# Mutants of a nanobody designed against a streptococcal PemK/MazF family toxin

The target is a type II toxin-antitoxin system PemK/MazF family toxin from Streptococcus.

Target sequence: MKISFEKGKLGKLSQGDLVWLDPNPVQGHEQGNYRPYVVISREETNRSNVVTLLPLTKTERKLPFRYPVEFSKYRGWVVIDQPRAFDLRDRFYQFDDEEFLSKAELGDILGRFKAIFF

Starting nanobody (VHH), numbered sequentially like the target: QVQLVESGGGSVQAGGSLRLSCVASGDISNIIAYGWFRQAPGKEREGVAALITSSGIAYYADSVKGRFTVSLDNAKNTVYLQMNSLKPEDTALYYCAALKAVISGSIYDNLKMYWGQGTQVTVSA

Backbone model:
């Protein structure tokens, strides 16, 4: 696991990477709950410090647009219909460059994402 | 709950050394990393050093590489920051942090960061 504790350190996030960040950090009180996301924006655009992510959930629900995934330290569902954009310059985040979607999983997720929004 | 208590801060002249300590207590299971952060007046909190508990790998901010060393004594649940060759720009309130994995079965639910109250370091020219 790699820890980003310096704001604005980007450039190695790729599509399918697992990232942990707090979507709602509280200024002046840095105790946060870091939630898992997968990166869907391309590495070239990620270098601009604004990344597009899909949330992960452990809650199995009979809802459309939930895709099952398994990482070494996380098992759950990608929430394909709820993309979020974050500016990673203004927050801390954690990632492990060995925790990422398989090529097949990423292709399926991106295909379903495109079908929803394009 | 994790409680973190820092100590070892103080005043020192440039070129001097200090060793900060941070004692972790409470439910310290599944702490995957410890970190040291600092905040100078009028500036944002910045990362200084981090230690991965499983591997012992340390990371340092560029501004402190070669001068600061982070370490962990597992028997005492104490994290140290050895600060050598101190400079006036190292003056700040130094915080200990712990990153805890909240686990359900064999997988992570979330990661939670816990913070100490800080210890002041002042470096005179």
């Amino acid at each position: 696991m790699k820890i980003s504790f310096e704001k604005g350190k980007l450039g190695k996030l790729s599509q399918g990477d697992l990232v942990w960040l707090d979507p709602n950090p509280v200024q002046g009180h840095e105790q946060g709950n870091y939630r898992p996301y997968v990166v869907i924006s391309r590495e070239e655009t990620n270098r601009s410090n604004v990344v597009t992510l899909l949330p992960l959930t452990k809650t199995e629900r009979k809802l459309p647009f939930r895709y099952p995934v398994e990482f070494s330290k996380y098992r759950g569902w990608v929430v394909i219909d709820q993309p979020r954009a974050f500016d990673l310059r203004d927050r801390f985040y954690q990632f492990d460059d060995e925790e990422f979607l398989s090529k097949a999983e990423l292709g399926d997720i991106l295909g379903r994402f495109k079908a929803i929004f394009f | 709950q994790v409680q973190l208590v820092e100590s070892g801060g103080g005043s020192v002249q440039a070129g001097g050394s200090l060793r900060l300590s941070c004692v972790a207590s409470g439910d310290i299971s599944n702490i995957i990393a410890y970190g040291w952060f600092r905040q100078a007046p009028g500036k944002e909190r910045e990362g200084v050093a981090a230690l991965i508990t499983s591997s012992g790998i340390a990371y340092y901010a560029d501004s402190v590489k070669g001068r600061f060393t982070v370490s962990l004594d597992n028997a005492k649940n104490t994290v140290y920051l050895q600060m050598n060759s101190l400079k006036p720009e190292d003056t700040a309130l130094y915080y200990c942090a712990a990153l805890k994995a909240v686990i359900s079965g064999s997988i992570y639910d979330n990661l939670k960061m816990y913070w100490g109250q800080g210890t002041q370091v002042t470096v005179s020219a």

All structures and changes in binding described here are computational predictions that have not been confirmed by measurement.

(1) Introducing Y108W, D109I, K112S and M113N into the binder's CDR3 decreases its predicted affinity. In the parent (the best design so far), Y108 rests against target W20 and K73, and D109 forms a salt bridge with target K58. M113 lies on target Y34, while K112 only grazes the surface. The mutant cannot be placed reliably on the target, so no single mutation can be blamed.

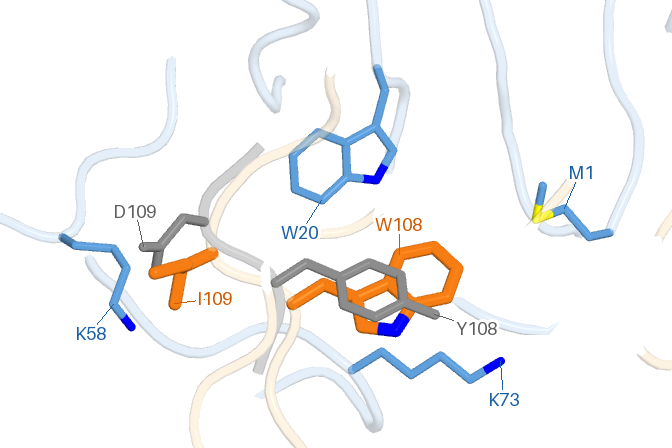
Y108W and D109I near target W20, K58 and K73, with old side chains in gray, new ones in orange and target residues in blue. These views use one predicted model apiece and draw its polar contacts as dashes; the text counts only contacts that most of the models share.

(2) Benchmarked against the parent, the D109Y/N110W/L111I/K112E mutant ranks lower for predicted binding. Besides removing the charge paired with target K58, it replaces N110, which hydrogen-bonds to target N33, and L111, which packs against target W20 and pairs its backbone with target Y34. No dependable pose emerges to show which change matters.

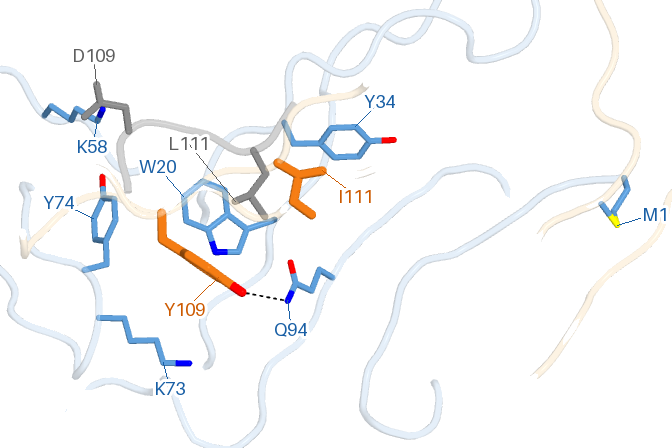
L111I and D109Y near target W20, Y34, K58 and Q94.

(3) In silico, the D109Q mutant's affinity declines relative to the parent. Glutamine is polar but uncharged and cannot reproduce the aspartate's salt bridge to target K58. That pairing may help hold CDR3 in place in the starting design, although the mutant's own binding mode is unresolved.

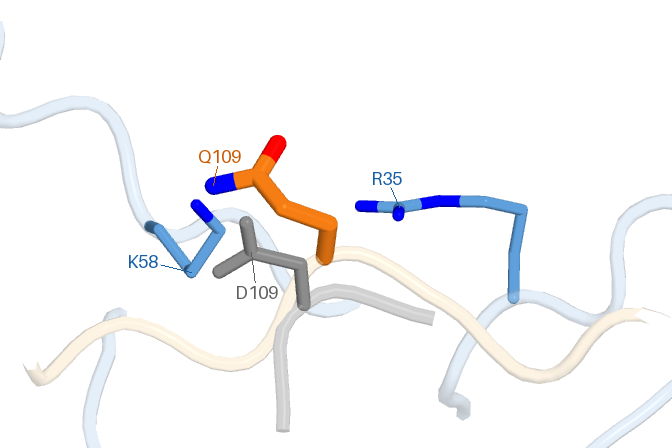
D109Q laid onto the parent's pose, with target R35 and K58.

(4) Introducing I52M, Y59R, N110L and L111H lowers the computed affinity. In the parent's CDR2, I52 and Y59 cover target I3 and F5, while L111 in CDR3 meets target W20. Arginine and histidine may suit these nonpolar partners poorly, and N110L gives up a hydrogen bond to target N33. The effects cannot be separated, and the mutant has no reliable pose.

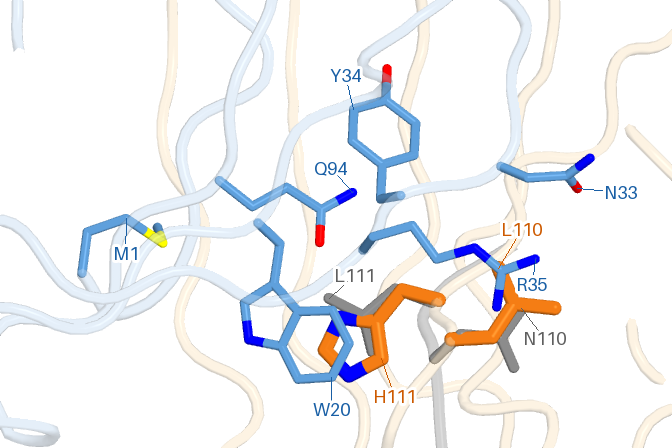
L111H and N110L near target W20, N33, Y34 and R35.

(5) Compared with the parent, the N110F mutant ranks far higher for predicted binding. The hydrogen bond from asparagine to target N33 gives way to a phenyl ring packed against target N33 and R35. Amide and guanidinium groups have flat faces on which an aromatic ring can rest, and this broader contact probably outweighs the lost bond. N110F is carried forward.

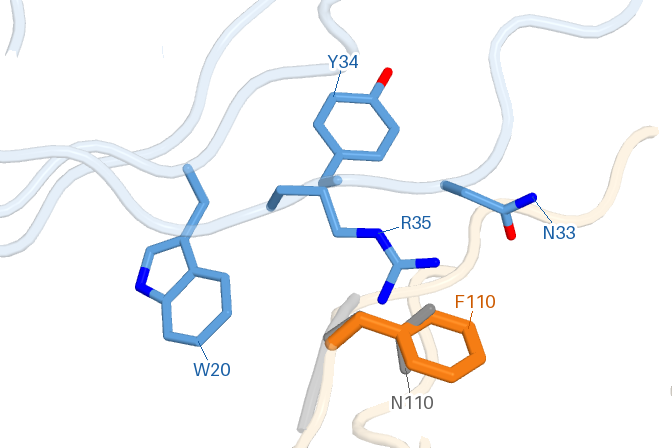
N110F with target W20, N33, Y34 and R35.

(6) The modelled affinity of the L99K/S104N/S106R/Y108M mutant falls sharply below the parent's. In the parent, L99 contacts target Q94, S104 hydrogen-bonds to target K58, Y108 lies on target W20 and K73, and S106 has no stable partner. The mutant's placement is uncertain, but losing the ring and adding positive charge near target lysines could both contribute.

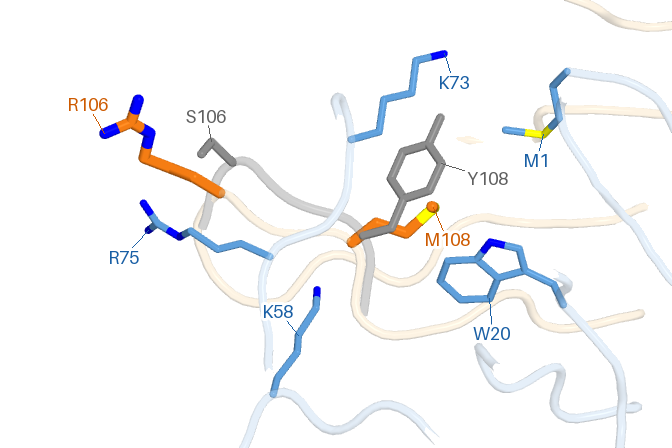
Y108M and S106R near target W20, K58, K73 and R75.

(7) Introducing L99R, I107Q, Y108I and K112H greatly decreases predicted affinity. The parent's I107 lies along target K73, Y74 and R75, next to where Y108 packs. Changing both, together with the leucine facing target Q94, plausibly unseats CDR3, though no trustworthy pose is available to confirm this.

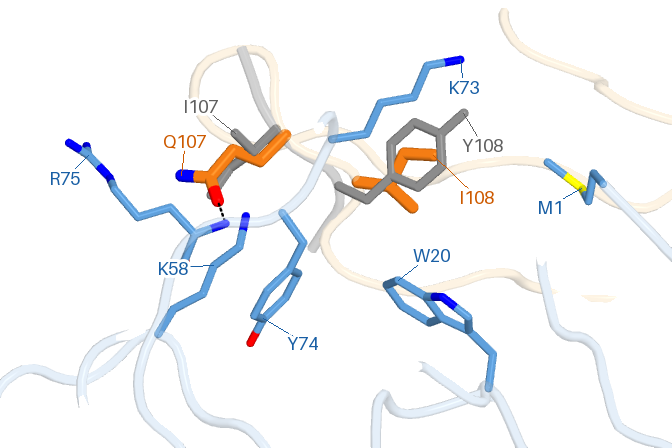
Y108I and I107Q near target W20, K73, Y74 and R75.

(8) Against the parent, the I32V/S106R/Y108R/L111R mutant ranks far lower for computed binding. I32V shortens the CDR1 side chain that touches target M1, and both Y108 and L111, which cover target W20, become arginines. The complex is not confidently modelled. A cluster of positive charges is probably unwelcome beside target K58, K73 and R75.

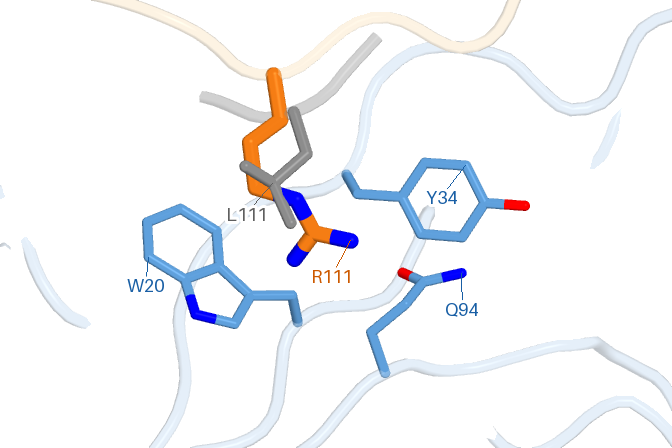
L111R laid onto the parent's pose, with target W20, Y34 and Q94.

(9) In silico, the S104L mutant's affinity is on par with the parent's. Serine hydrogen-bonds to target K58, whereas leucine packs against it. Lysine offers both a charged tip and a hydrocarbon stem, so one contact appears to compensate for the other. The parent is retained.

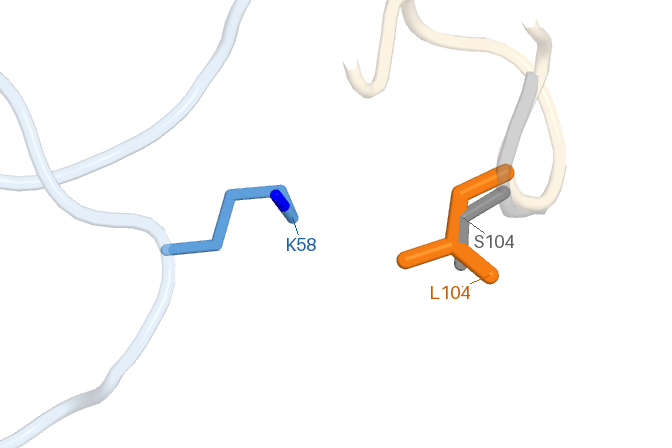
S104L with target K58.

(10) Introducing Y59D into CDR2 decreases predicted affinity. In this parent the tyrosine only brushes target M1, K2 and F5, and the aspartate makes no persistent contact. The loss of that light coverage may matter, but such marginal contacts do not clearly explain the decline.

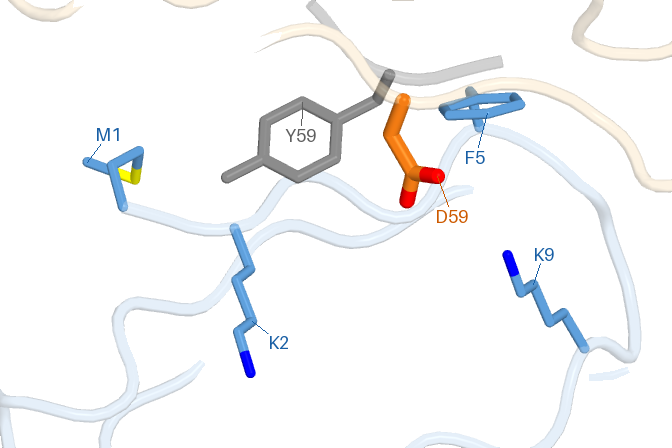
Y59D with target M1, K2, F5 and K9.

(11) Benchmarked against the parent, the S104T/I107M/Y108L/F110L mutant ranks lower for predicted binding. T104 lacks the hydrogen bond to target K58, and M107 keeps target K73 and Y74 but loses R75. L108 retains the tyrosine's partners, while L110 keeps target N33 and R35 and adds Y34. Either the lost contacts or the replacement of two rings by leucines could be responsible.

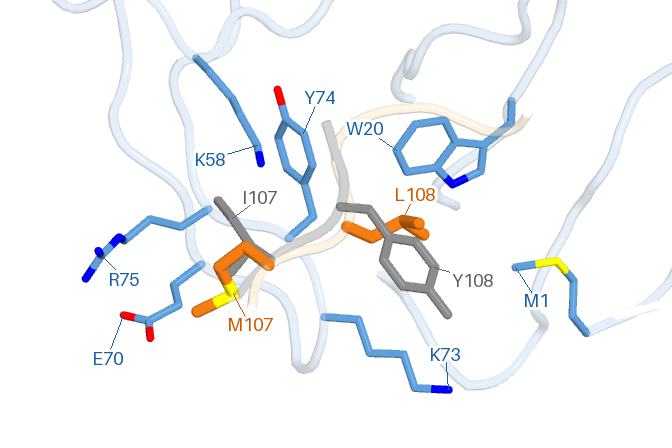
Y108L and I107M near target W20, K73, Y74 and R75.

(12) The computed affinity of the S55T/I57T/S104L/I107T mutant improves greatly over the parent's. T107 preserves the packing along target K73, Y74 and R75 and adds hydrogen bonds to target K58 and the backbone of target R75. L104 packs against that same lysine, which also bonds to the backbones of binder L104 and Y108. Binder S106 gains a hydrogen bond to target R75, while CDR2 positions 55 and 57 have no lasting contact before or after. Threonine is branched like isoleucine but carries a hydroxyl, and S104L alone was neutral, so I107T is a plausible contributor, though no mutant isolates it. All four mutations are carried forward.

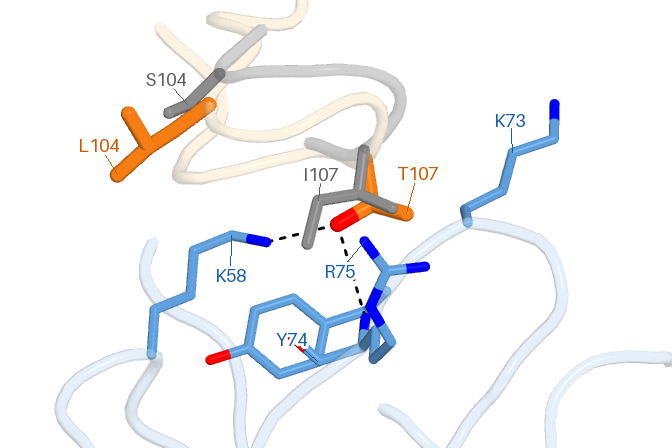
I107T and S104L with target K58, K73, Y74 and R75.

(13) Introducing G105D decreases the binder's predicted affinity. Glycine has no regular partner, whereas aspartate forms a salt bridge with target K58, but neighboring S106 loses its hydrogen bond to target R75. The loop may need glycine's flexibility more than it benefits from an added charge pair.

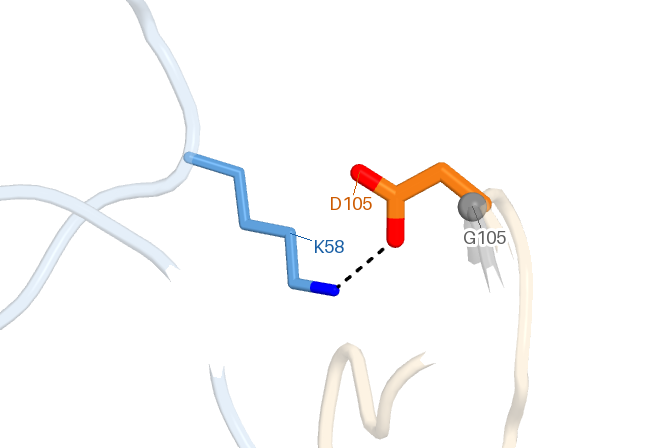
G105D with target K58.

(14) Relative to the parent, the Y108T mutant ranks far lower for modelled binding. Threonine keeps the backbone hydrogen bonds to target K58 and K73 and still touches target W20, but no longer packs against K73. Binder L104 also loses its hold on target K58. New contacts from the T107 backbone and the D109 charge to that lysine, and from Y59 to target K2, do not compensate. The tyrosine ring probably spans target W20 and K73 and thereby braces the loop.

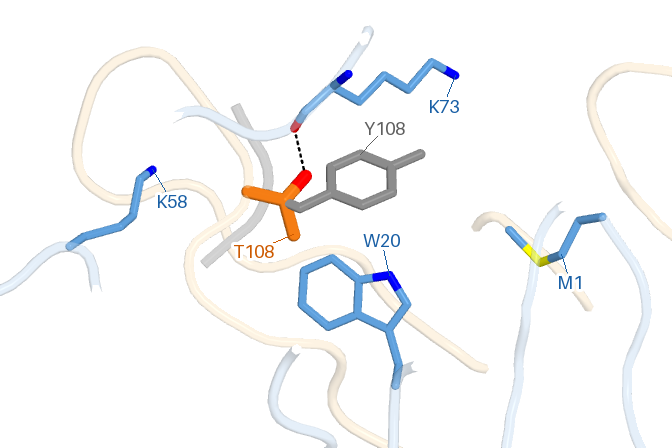
Y108T with target M1, W20, K58 and K73.

(15) In silico, Y59D on the current parent leaves affinity about the same. The tyrosine only skims target M1 and K2, and the aspartate now rests against target F5. This contact may offset the lost ring, and the contrast with mutant 10 suggests that the effect depends on the rest of the binder. Y59 is retained.

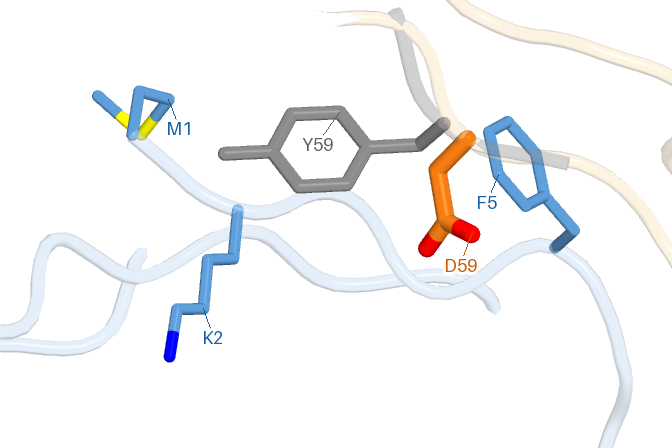
Y59D with target M1, K2 and F5.

(16) Introducing L111F greatly decreases predicted affinity. Leucine fits among target W20, Y34 and Q94 while its backbone hydrogen-bonds to that of Y34. The mutant yields no reliable pose. Since phenylalanine is also hydrophobic, the likely problem is the size and shape of its rigid ring.

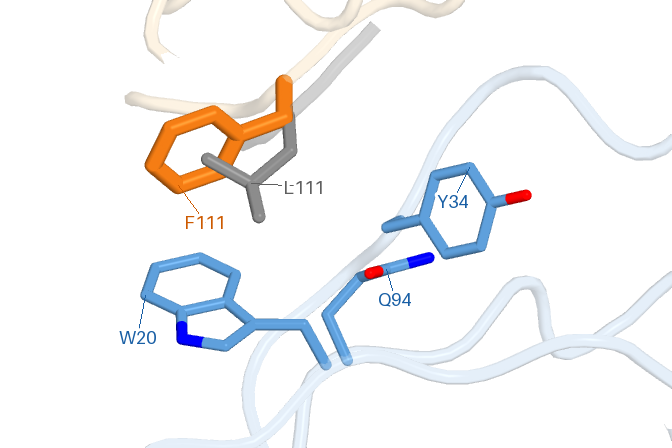
L111F laid onto the parent's pose, with target W20, Y34 and Q94.

The best design overall is mutant 12, which differs from the start by S55T, I57T, S104L, I107T and N110F. It is predicted to bind far better than the starting nanobody, and its interface is modelled with moderate confidence.

Final sequence: QVQLVESGGGSVQAGGSLRLSCVASGDISNIIAYGWFRQAPGKEREGVAALITSTGTAYYADSVKGRFTVSLDNAKNTVYLQMNSLKPEDTALYYCAALKAVILGSTYDFLKMYWGQGTQVTVSA

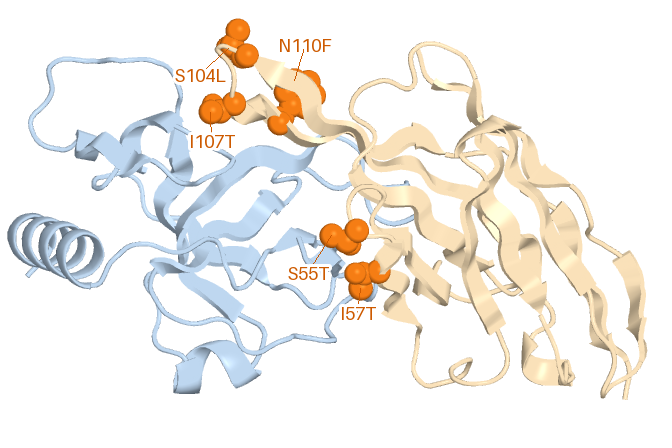
The final complex, with the target in pale blue, the binder in pale orange and side chains that differ from the start as orange spheres.

The predictions favor a binder that engages this target chiefly through CDR3 positions 104 to 113. They favor tyrosine at 108 across target W20 and K73, phenylalanine at 110 against target N33 and R35, and leucine at 111 among target W20, Y34 and Q94. Near target K58 and R75, the preferred arrangement is a hydrogen-bond network involving T107, S106 and the loop backbone, with glycine at 105 and aspartate retained at 109. Position 104 accepts serine or leucine. Outside CDR3, nonpolar binder residues I32, A33, F37, A50 and I52 cover target M1, I3, F5 and F92, although none is tested alone.

The predictions argue against shrinking Y108, enlarging L111 or neutralizing D109 and, less directly, against adding positive charge to CDR3. Nor is a new salt bridge to target K58 enough on its own, as both mutants that gain one lose other loop contacts and are predicted to bind less well.